Tuning a minibinder against a bacterial restriction endonuclease

The target is a bacterial restriction endonuclease with this sequence: MNEDRYERTIDELEIRACKWWPKEVRDEALEISVLQVLLDTQERFISILKLADRHNVSSIFDLIDAAKFPYPLFLKHLVVLADFGSEPLQRVNKDADELFPNKTLSFDIGKGVIEYKFEYLPIKGVLNNKRMKIDTVENLSAEMSDKNLCKDIIMLLLYGAFSVNVRTRSVLYKCIFSDYLGDDAKIEEFVRQNYIRVSRIISGKTASDLGNVAQQYVVKYLAYTLGENYCVKSNGVIPGVTQNDGNTLTNFDVVVDRINDVGRHKKYVAVEVTFQETSNSTIERKGGQARDRFEKITSSRNYIAYIIDGAGNFSRRSAIRTLCDNSHCTVAFTKEEFGILVEFIKERIG

The starting design is a helical minibinder of 91 residues: SSDDIRKIRKLVKLLRRLGITKEMIDELKDFLRDHMSDSDVDSFESLLSSSSDDDDEVDDQTDSIFGNLSEDVLKEVIRRMRIHAIQLINQ

Predicted complex (target, then binder):
């Protein structure tokens, strides 16, 4: 029987585990993967913008078709660059009868009024990333038999700010992208600068790694909840805790210390994160390291905790037992369980 | 219009840099045969396949070849040239 609330058995962890990725973690991993696809396809997107003709409204679609560029992918580029995503698009969809009488966008870019009749807008229901097929890497790259919703929204994002209707212009003021078509200098300055920022947001992390997203979720949760008196580092080290015959500081998934611990012997909590929905050997590698890490951390008067979850991990009971036996705290991957980890951190190094 | 001729100048230079193919040149020629003399069609083919470094000479030849074509013909050739350019870029 485990009488310390921080030292858990396999059965106690399994009862408290969520076992399947929380929606927030899954949704964040999907968005990072999508943003990487934008960076990877940026030059093809730019080439289409540079060759398009602002004053020939069909030209952009001819070029998208000829480039064999997926329509959802082109739409996602515009949504990100315009900062005019699913929430404002949903509001436009709800108000479409007022904004676009007779389902028509009427606009003027200096050579008289042009009318574009929407094929699909407004839609019934919610206009969101899934409906636009810009929510996953698979949907972005899929061939579509029905491109017309994407075409309608692309037209909206290109020309909406130039509507002859005053209310429509005020709602769609960000929808200015026709101004960039065929203008190499504007495209280079605006598009590349935006994608330099996107690259920095995802720098150091490759797309689609749920484990890395989960680790960053833990870092953010701990930093927010512990507050300004604590430092929470991803992929951190603890002074004096080494491997490789003492030559290399051991790298931990998360390291927590108290910032205002000046002029004293400073204490750290290492936190290792393992979440696997399918059975694989990742947890066995952590189990194989656990005894040595526990001994070195304990001898340096520091602490180690594990976050253990995932339906697949619980099929590897020997590895989990080894982690539980060689840690100061074990918790599952839920907010309720993270609260226990926070209490452990405050009690041991607070 | 002079704006359309300017677009064709840029597209000629772009297609030369990208290495426009014989098949793409033939497609443009087949369209243009209905709208200009055989001599002008041959000049255009030579212009697209040449490796001349002189952009001003390329512009002057473009103006000579396309200067008398109707607006509709100019817009259609621009459309076709842009499609060829984007196809070459995405190879």
């Amino acid at each position: 029987m485990n009488e310390d609330r921080y030292e858990r058995t396999i059965d106690e962890l399994e009862i408290r585990a969520c076992k399947w990725w929380p929606k927030e973690v899954r949704d964040e991993a999907l968005e990072i993967s999508v943003l990487q696809v934008l960076l990877d396809t940026q030059e093809r997107f730019i080439s289409i913008l540079k060759l398009a003709d602002r004053h020939n409204v069909s030209s952009i679609f001819d070029l998208i078709d000829a480039a064999k560029f997926p329509y959802p992918l082109f739409l996602k580029h515009l949504v990100v660059l315009a900062d005019f995503g699913s929430e404002p698009l949903q509001r436009v969809n709800k108000d479409a009868d007022e904004l676009f009488p007779n389902k028509t966008l009427s606009f003027d870019i200096g050579k008289g009024v042009i009318e574009y009749k929407f094929e699909y807008l407004p839609i019934k229901g919610v206009l969101n990333n899934k409906r636009m097929k810009i929510d996953t890497v698979e949907n972005l790259s899929a061939e579509m038999s029905d491109k017309n919703l994407c075409k309608d929204i692309i037209m909206l994002l290109l020309y909406g700010a130039f509507s002859v209707n005053v209310r429509t212009r005020s709602v769609l003021y960000k929808c200015i992208f026709s101004d960039y078509l065929g203008d190499d200098a504007k495209i280079e300055e605006f598009v590349r600068q935006n994608y330099i920022r996107v690259s920095r947001i995802i720098s150091g992390k490759t797309a689609s790694d749920l484990g890395n997203v989960a680790q960053q979720y833990v870092v953010k949760y701990l930093a927010y909840t512990l507050g300004e008196n604590y430092c929470v580092k991803s992929n951190g080290v603890i002074p004096g805790v080494t491997q490789n015959d003492g030559n290399t500081l051991t790298n931990f998934d998360v390291v927590v210390d108290r910032i205002n611990d000046v002029g004293r012997h400073k204490k750290y909590v290492a936190v290792e994160v393992t979440f696997q929905e399918t059975s694989n050997s990742t947890i066995e590698r952590k189990g194989g390291q656990a005894r040595d890490r526990f001994e070195k951390i304990t001898s340096s008067r520091n602490y180690i905790a594990y976050i253990i979850d995932g339906a697949g991990n619980f099929s590897r009971r020997s590895a989990i037992r080894t982690l539980c036996d060689n840690s100061h705290c074990t918790v599952a991957f839920t907010k309720e369980e993270f609260g226990i980890l926070v209490e452990f951190i405050k009690e041991r190094i607070g | 219009s002079s704006d359309d001729i300017r677009k064709i100048r840029k597209l000629v230079k772009l297609l030369r840099r990208l290495g426009i193919t014989k098949e793409m040149i033939d497609e443009l020629k087949d369209f243009l045969r209905d709208h200009m003399s055989d001599s002008d069609v041959d000049s255009f083919e030579s212009l697209l396949s040449s490796s001349s470094d002189d952009d001003d000479e390329v512009d002057d030849q473009t103006d000579s070849i396309f200067g008398n074509l109707s607006e509709d013909v100019l817009k259609e050739v621009i459309r076709r040239m842009r499609i060829h350019a984007i196809q070459l870029i995405n190879q």

The site is a mostly helical surface where the target's Ile48, Leu51, Leu63, Ala66 and Ala67 form a nonpolar patch, with the charged Arg44, Asp53 and Asp62 nearby. The binder meets it mainly through its fifth helix, with its first helix also within reach. Every structure and outcome here is a computed prediction, and no binding has been measured. Each step mutates the best design so far, called the parent sequence, and is compared with it.

What happens when Arg82→Ser and Ile83→Val are made together in the binder's fifth helix? The result is a better predicted binder and becomes the parent sequence. Ser82 keeps the hydrogen bond to the backbone of target Leu51, but gives up arginine's packing against that residue and its salt bridge with target Asp53. Val83 rests against target Asp62, whereas isoleucine lies against Ala66.

Elsewhere, binder Glu71 and Lys75 gain salt bridges with target Lys111 and Asp53 respectively, while binder Asp4 comes close to the like charge of Asp53. The smaller side chains may let the helix settle differently, though neither mutation can be credited alone.

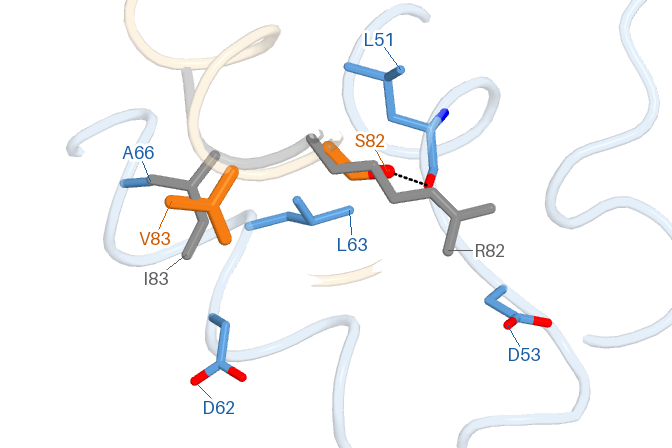
Arg82→Ser and Ile83→Val near target Leu51, Asp53, Asp62 and Ala66, with old side chains gray, new ones orange and target residues blue. Throughout, dashed lines are the polar contacts of just the one model drawn; the text goes by what most predictions agree on, which may be fewer bonds.

How does the same helix respond to Arg79→Glu with Ile86→Val? This pair makes a far poorer predicted binder and is dropped. Arg79 lies against target Ser59 and forms a salt bridge with Asp62, whereas glutamate puts a negative charge beside that aspartate. Val86 still covers the nonpolar patch but no longer reaches target Ser47, and the salt bridges of binder Glu71 and Lys75 disappear. Charge repulsion is a plausible cause, although this step does not separate the mutations.

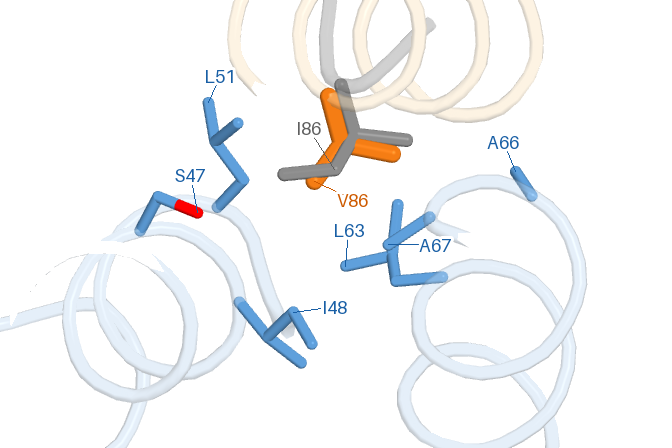
Ile86→Val beside target Ser47, Ile48, Leu51, Leu63, Ala66 and Ala67.

What about Glu71→Tyr and Ala85→Phe, both in the fifth helix? The design is a much poorer predicted binder, so the parent sequence stays. In the parent, Glu71 pairs with target Lys111 and Ala85 sits against target Leu51. The mutant cannot be placed reliably on the target, leaving its contacts unknown. Tyrosine removes a complementary charge, and phenylalanine may be too large for a space occupied by a methyl group. Either could contribute.

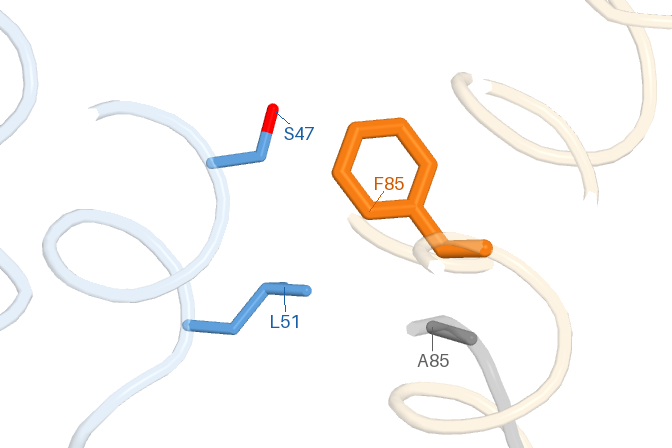
Ala85→Phe with target Ser47 and Leu51.

Does Asp3→Glu, near the start of the binder's first helix, make a difference? It leaves an essentially unchanged predicted binder and is not kept. Asp3 has no lasting contact with the target, and the longer glutamate only grazes target Lys111. Keeping the same charge at so peripheral a position seems to matter little.

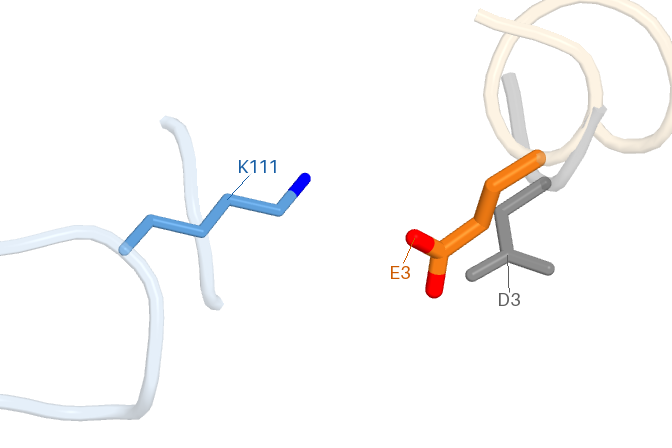
Asp3→Glu and target Lys111.

What follows from Ile86→Phe and Ile89→Phe, toward the end of the fifth helix? A far poorer predicted binder emerges, and both mutations are discarded. In the parent sequence, Ile86 nestles among the target's nonpolar side chains and Ile89 leans on target Ser47. With both rings present, the prediction finds no trustworthy binding arrangement. Phenylalanine is hydrophobic too, so size or shape is the likelier problem, at one position or both.

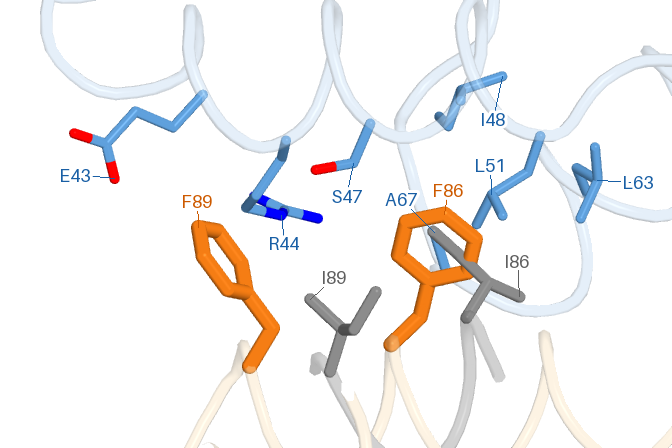
Ile86→Phe and Ile89→Phe with target residues including Arg44, Ser47, Leu51 and Leu63.

How does Lys10→His in the first helix fare? It gives a much poorer predicted binder, and lysine stays. Lys10 forms a salt bridge with target Asp184, outside the main patch, while histidine finds no stable partner. Binder Lys75 also loses its packing against target His55, as does binder Arg79 against target Ser59. Histidine is shorter and mostly uncharged at neutral pH, so it probably cannot replace lysine's reach toward an acidic group.

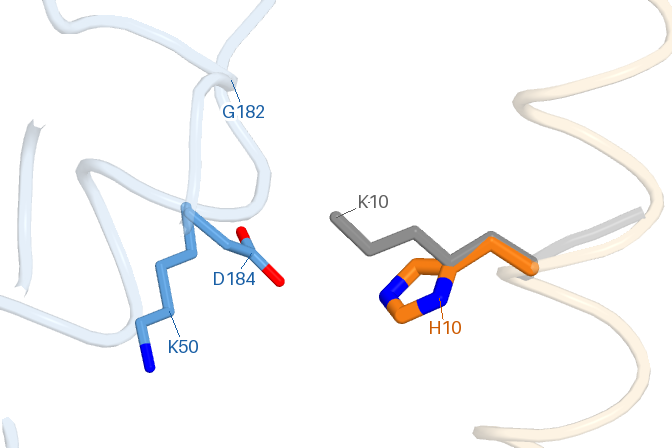
Lys10→His near target Lys50, Gly182 and Asp184.

What does Arg79→Gln do on its own in the fifth helix? The mutant is a poorer predicted binder and is set aside. Gln79 still lies against target Ser59, and it hydrogen bonds to that residue's backbone and to target Asp62. However, the salt bridge is gone, along with the packing of binder Lys75 against target His55 and binder Val83 against Asp62. Taken with the earlier glutamate, this suggests that the position favors a positive charge over neutral hydrogen bonding.

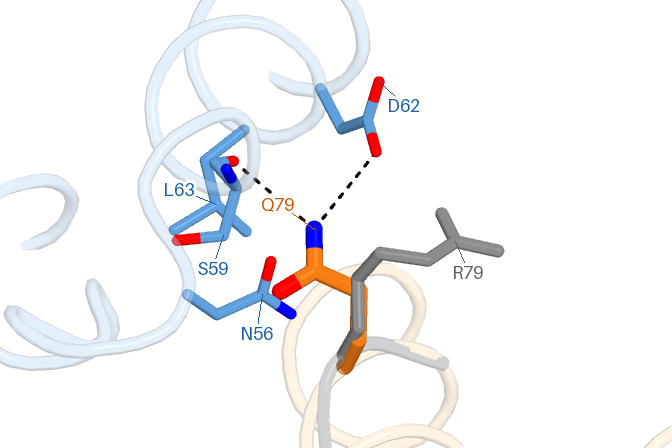
Arg79→Gln among target Asn56, Ser59, Asp62 and Leu63.

And Asp56→Ala, in the binder's fourth helix? As a predicted binder it is about level with the parent sequence, which is retained. Neither side chain engages the target consistently. Elsewhere, binder Lys75 loses its salt bridge with target Asp53 and binder Ile89 leaves target Ser47, apparently at little cost.

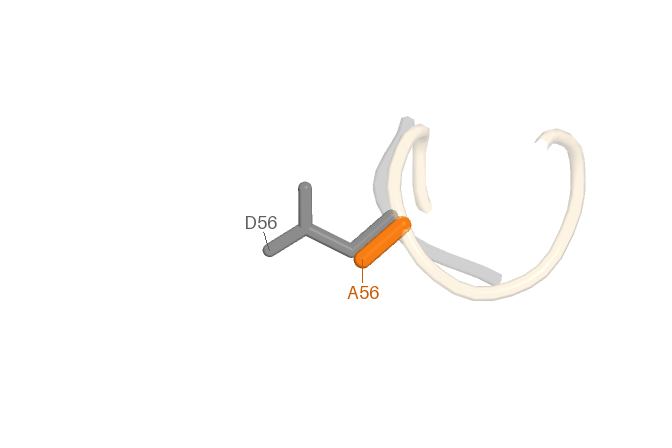
Asp56→Ala, with no target residue near enough to be drawn.

What comes of combining Asp4→Arg in the first helix with Ile86→Val in the fifth? Together they make a better predicted binder, and both enter the parent sequence. Where Asp4 faces the like charge of target Asp53, Arg4 forms a salt bridge with it, although it also lies near the positive target Lys111. Val86 lets go of target Ser47 and Ile48 but stays against Leu51, Leu63, Ala66 and Ala67. The salt bridges of binder Lys10, Glu71 and Lys75 are lost.

Turning repulsion into attraction at Asp53 plausibly outweighs these losses. Valine at 86 has now appeared in both a poorer and a better design, so its own effect remains unresolved.

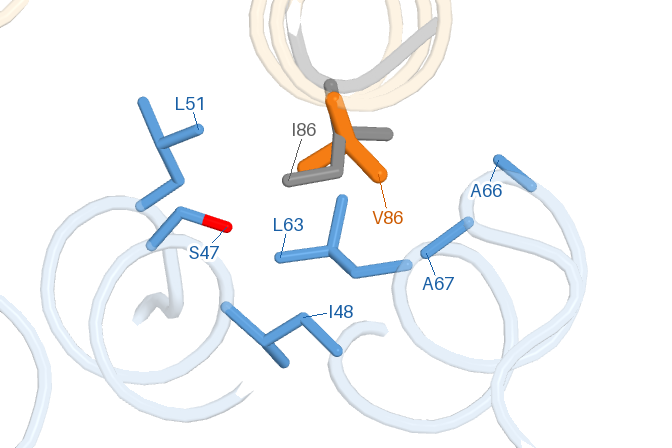
Ile86→Val shown with target Ser47, Ile48, Leu51, Leu63, Ala66 and Ala67.

How does the neighboring mutation Ala85→Ile turn out? It yields a far poorer predicted binder, and alanine remains. Both side chains touch target Leu51, but with isoleucine, binder Ser82 loses its hydrogen bond to the Leu51 backbone. Extra bulk may hold the helix away from the surface, a reading that also fits the earlier design containing Phe85.

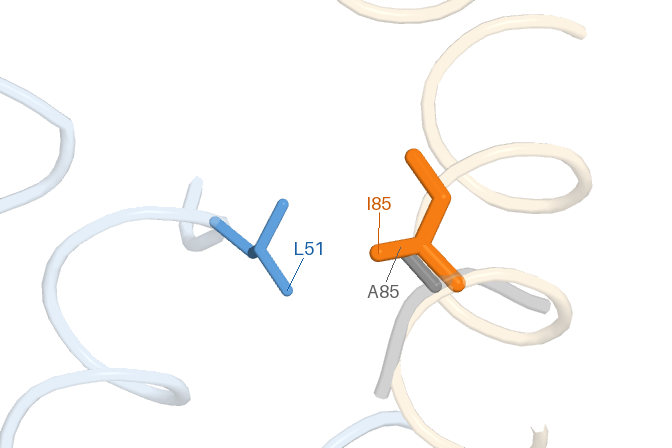
Ala85→Ile next to target Leu51.

What is the effect of Val86→Gly in the same helix? The glycine version is a much poorer predicted binder and is not carried forward. Valine sits against target Leu51, Leu63, Ala66 and Ala67, and without it no dependable placement is found. Glycine has no side chain to cover this patch, and its flexibility may also weaken the helix.

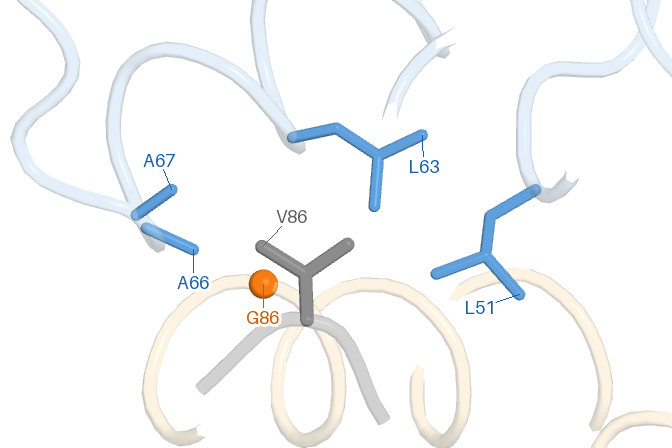
Val86→Gly opposite target Leu51, Leu63, Ala66 and Ala67.

What if the mutation is Val86→Phe instead? This too is a far poorer predicted binder, so valine stays. Its packing against the nonpolar patch again gives way to an uncertain placement. Here the ring is tested alone, and the comparison with glycine suggests that this spot needs filling but has limited room.

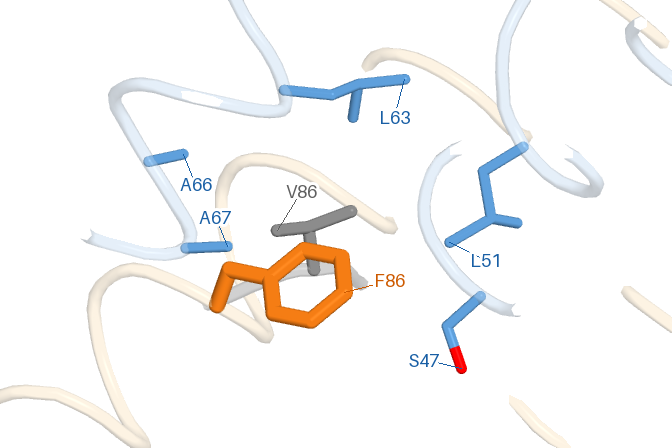
Val86→Phe with target Ser47, Leu51, Leu63, Ala66 and Ala67.

Where does Asn90→Met, at the tip of the fifth helix, lead? It produces a better predicted binder and joins the parent sequence. Asn90 hydrogen bonds to target Arg44 and touches target Ala67. Methionine gives up the hydrogen bond and lies against both residues. Arginine has a hydrocarbon stretch beneath its charged end, so a flexible nonpolar neighbor may suit this spot better than a polar one.

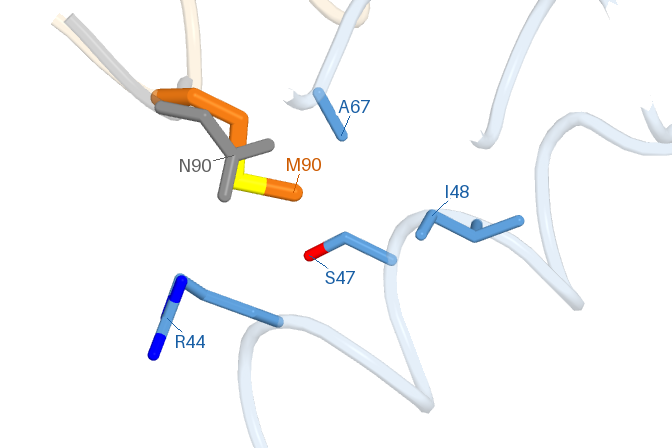
Asn90→Met near target Arg44, Ser47, Ile48 and Ala67.

What do Lys7→Leu in the first helix and Gly67→Ser in the fourth do together? They make a poorer predicted binder, and neither is kept. Lys7 pairs with target Asp53 in the starting design but has no persistent contact in the current parent, and leucine only brushes that aspartate. Binder position 67 makes no regular contact either way. The contacts do not explain this result.

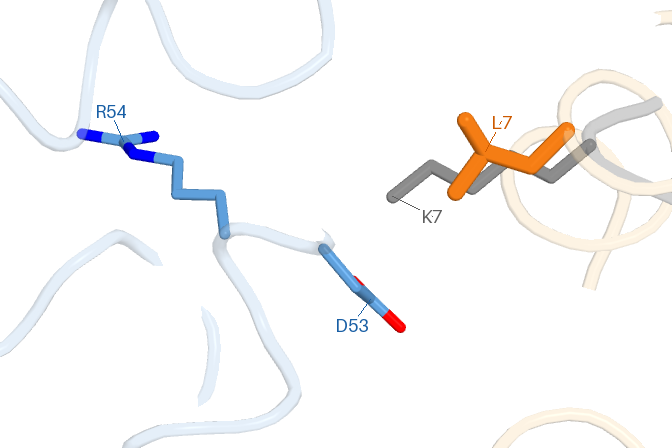
Lys7→Leu beside target Asp53 and Arg54.

The best design overall carries Asp4→Arg, Arg82→Ser, Ile83→Val, Ile86→Val and Asn90→Met. It is a far better predicted binder than the start, with a confidently modelled interface and this sequence: SSDRIRKIRKLVKLLRRLGITKEMIDELKDFLRDHMSDSDVDSFESLLSSSSDDDDEVDDQTDSIFGNLSEDVLKEVIRRMSVHAVQLIMQ

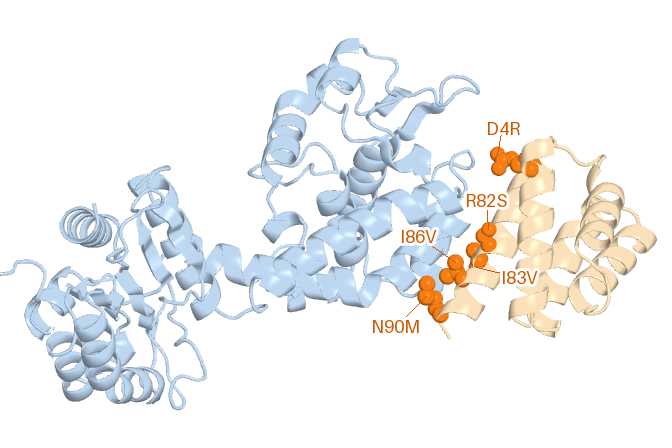
The whole final complex, with the target pale blue, the binder pale orange and the side chains that differ from the start as orange spheres.

Against this target, the predictions favor a helix that fits closely over the nonpolar patch. They prefer a medium aliphatic side chain, valine or isoleucine, at binder position 86, a small alanine at 85 against target Leu51, and methionine at 90 against target Arg44 and Ala67. Binder Ser82 and Val83 are favored as a pair, with serine bonding to the Leu51 backbone. Around the patch they favor positive charge: binder Arg4 facing target Asp53, Arg79 facing target Asp62, and lysine over histidine at 10, although its salt bridge does not persist. They disfavor bulk at 85, glycine or phenylalanine at 86, and a neutral or acidic replacement for Arg79.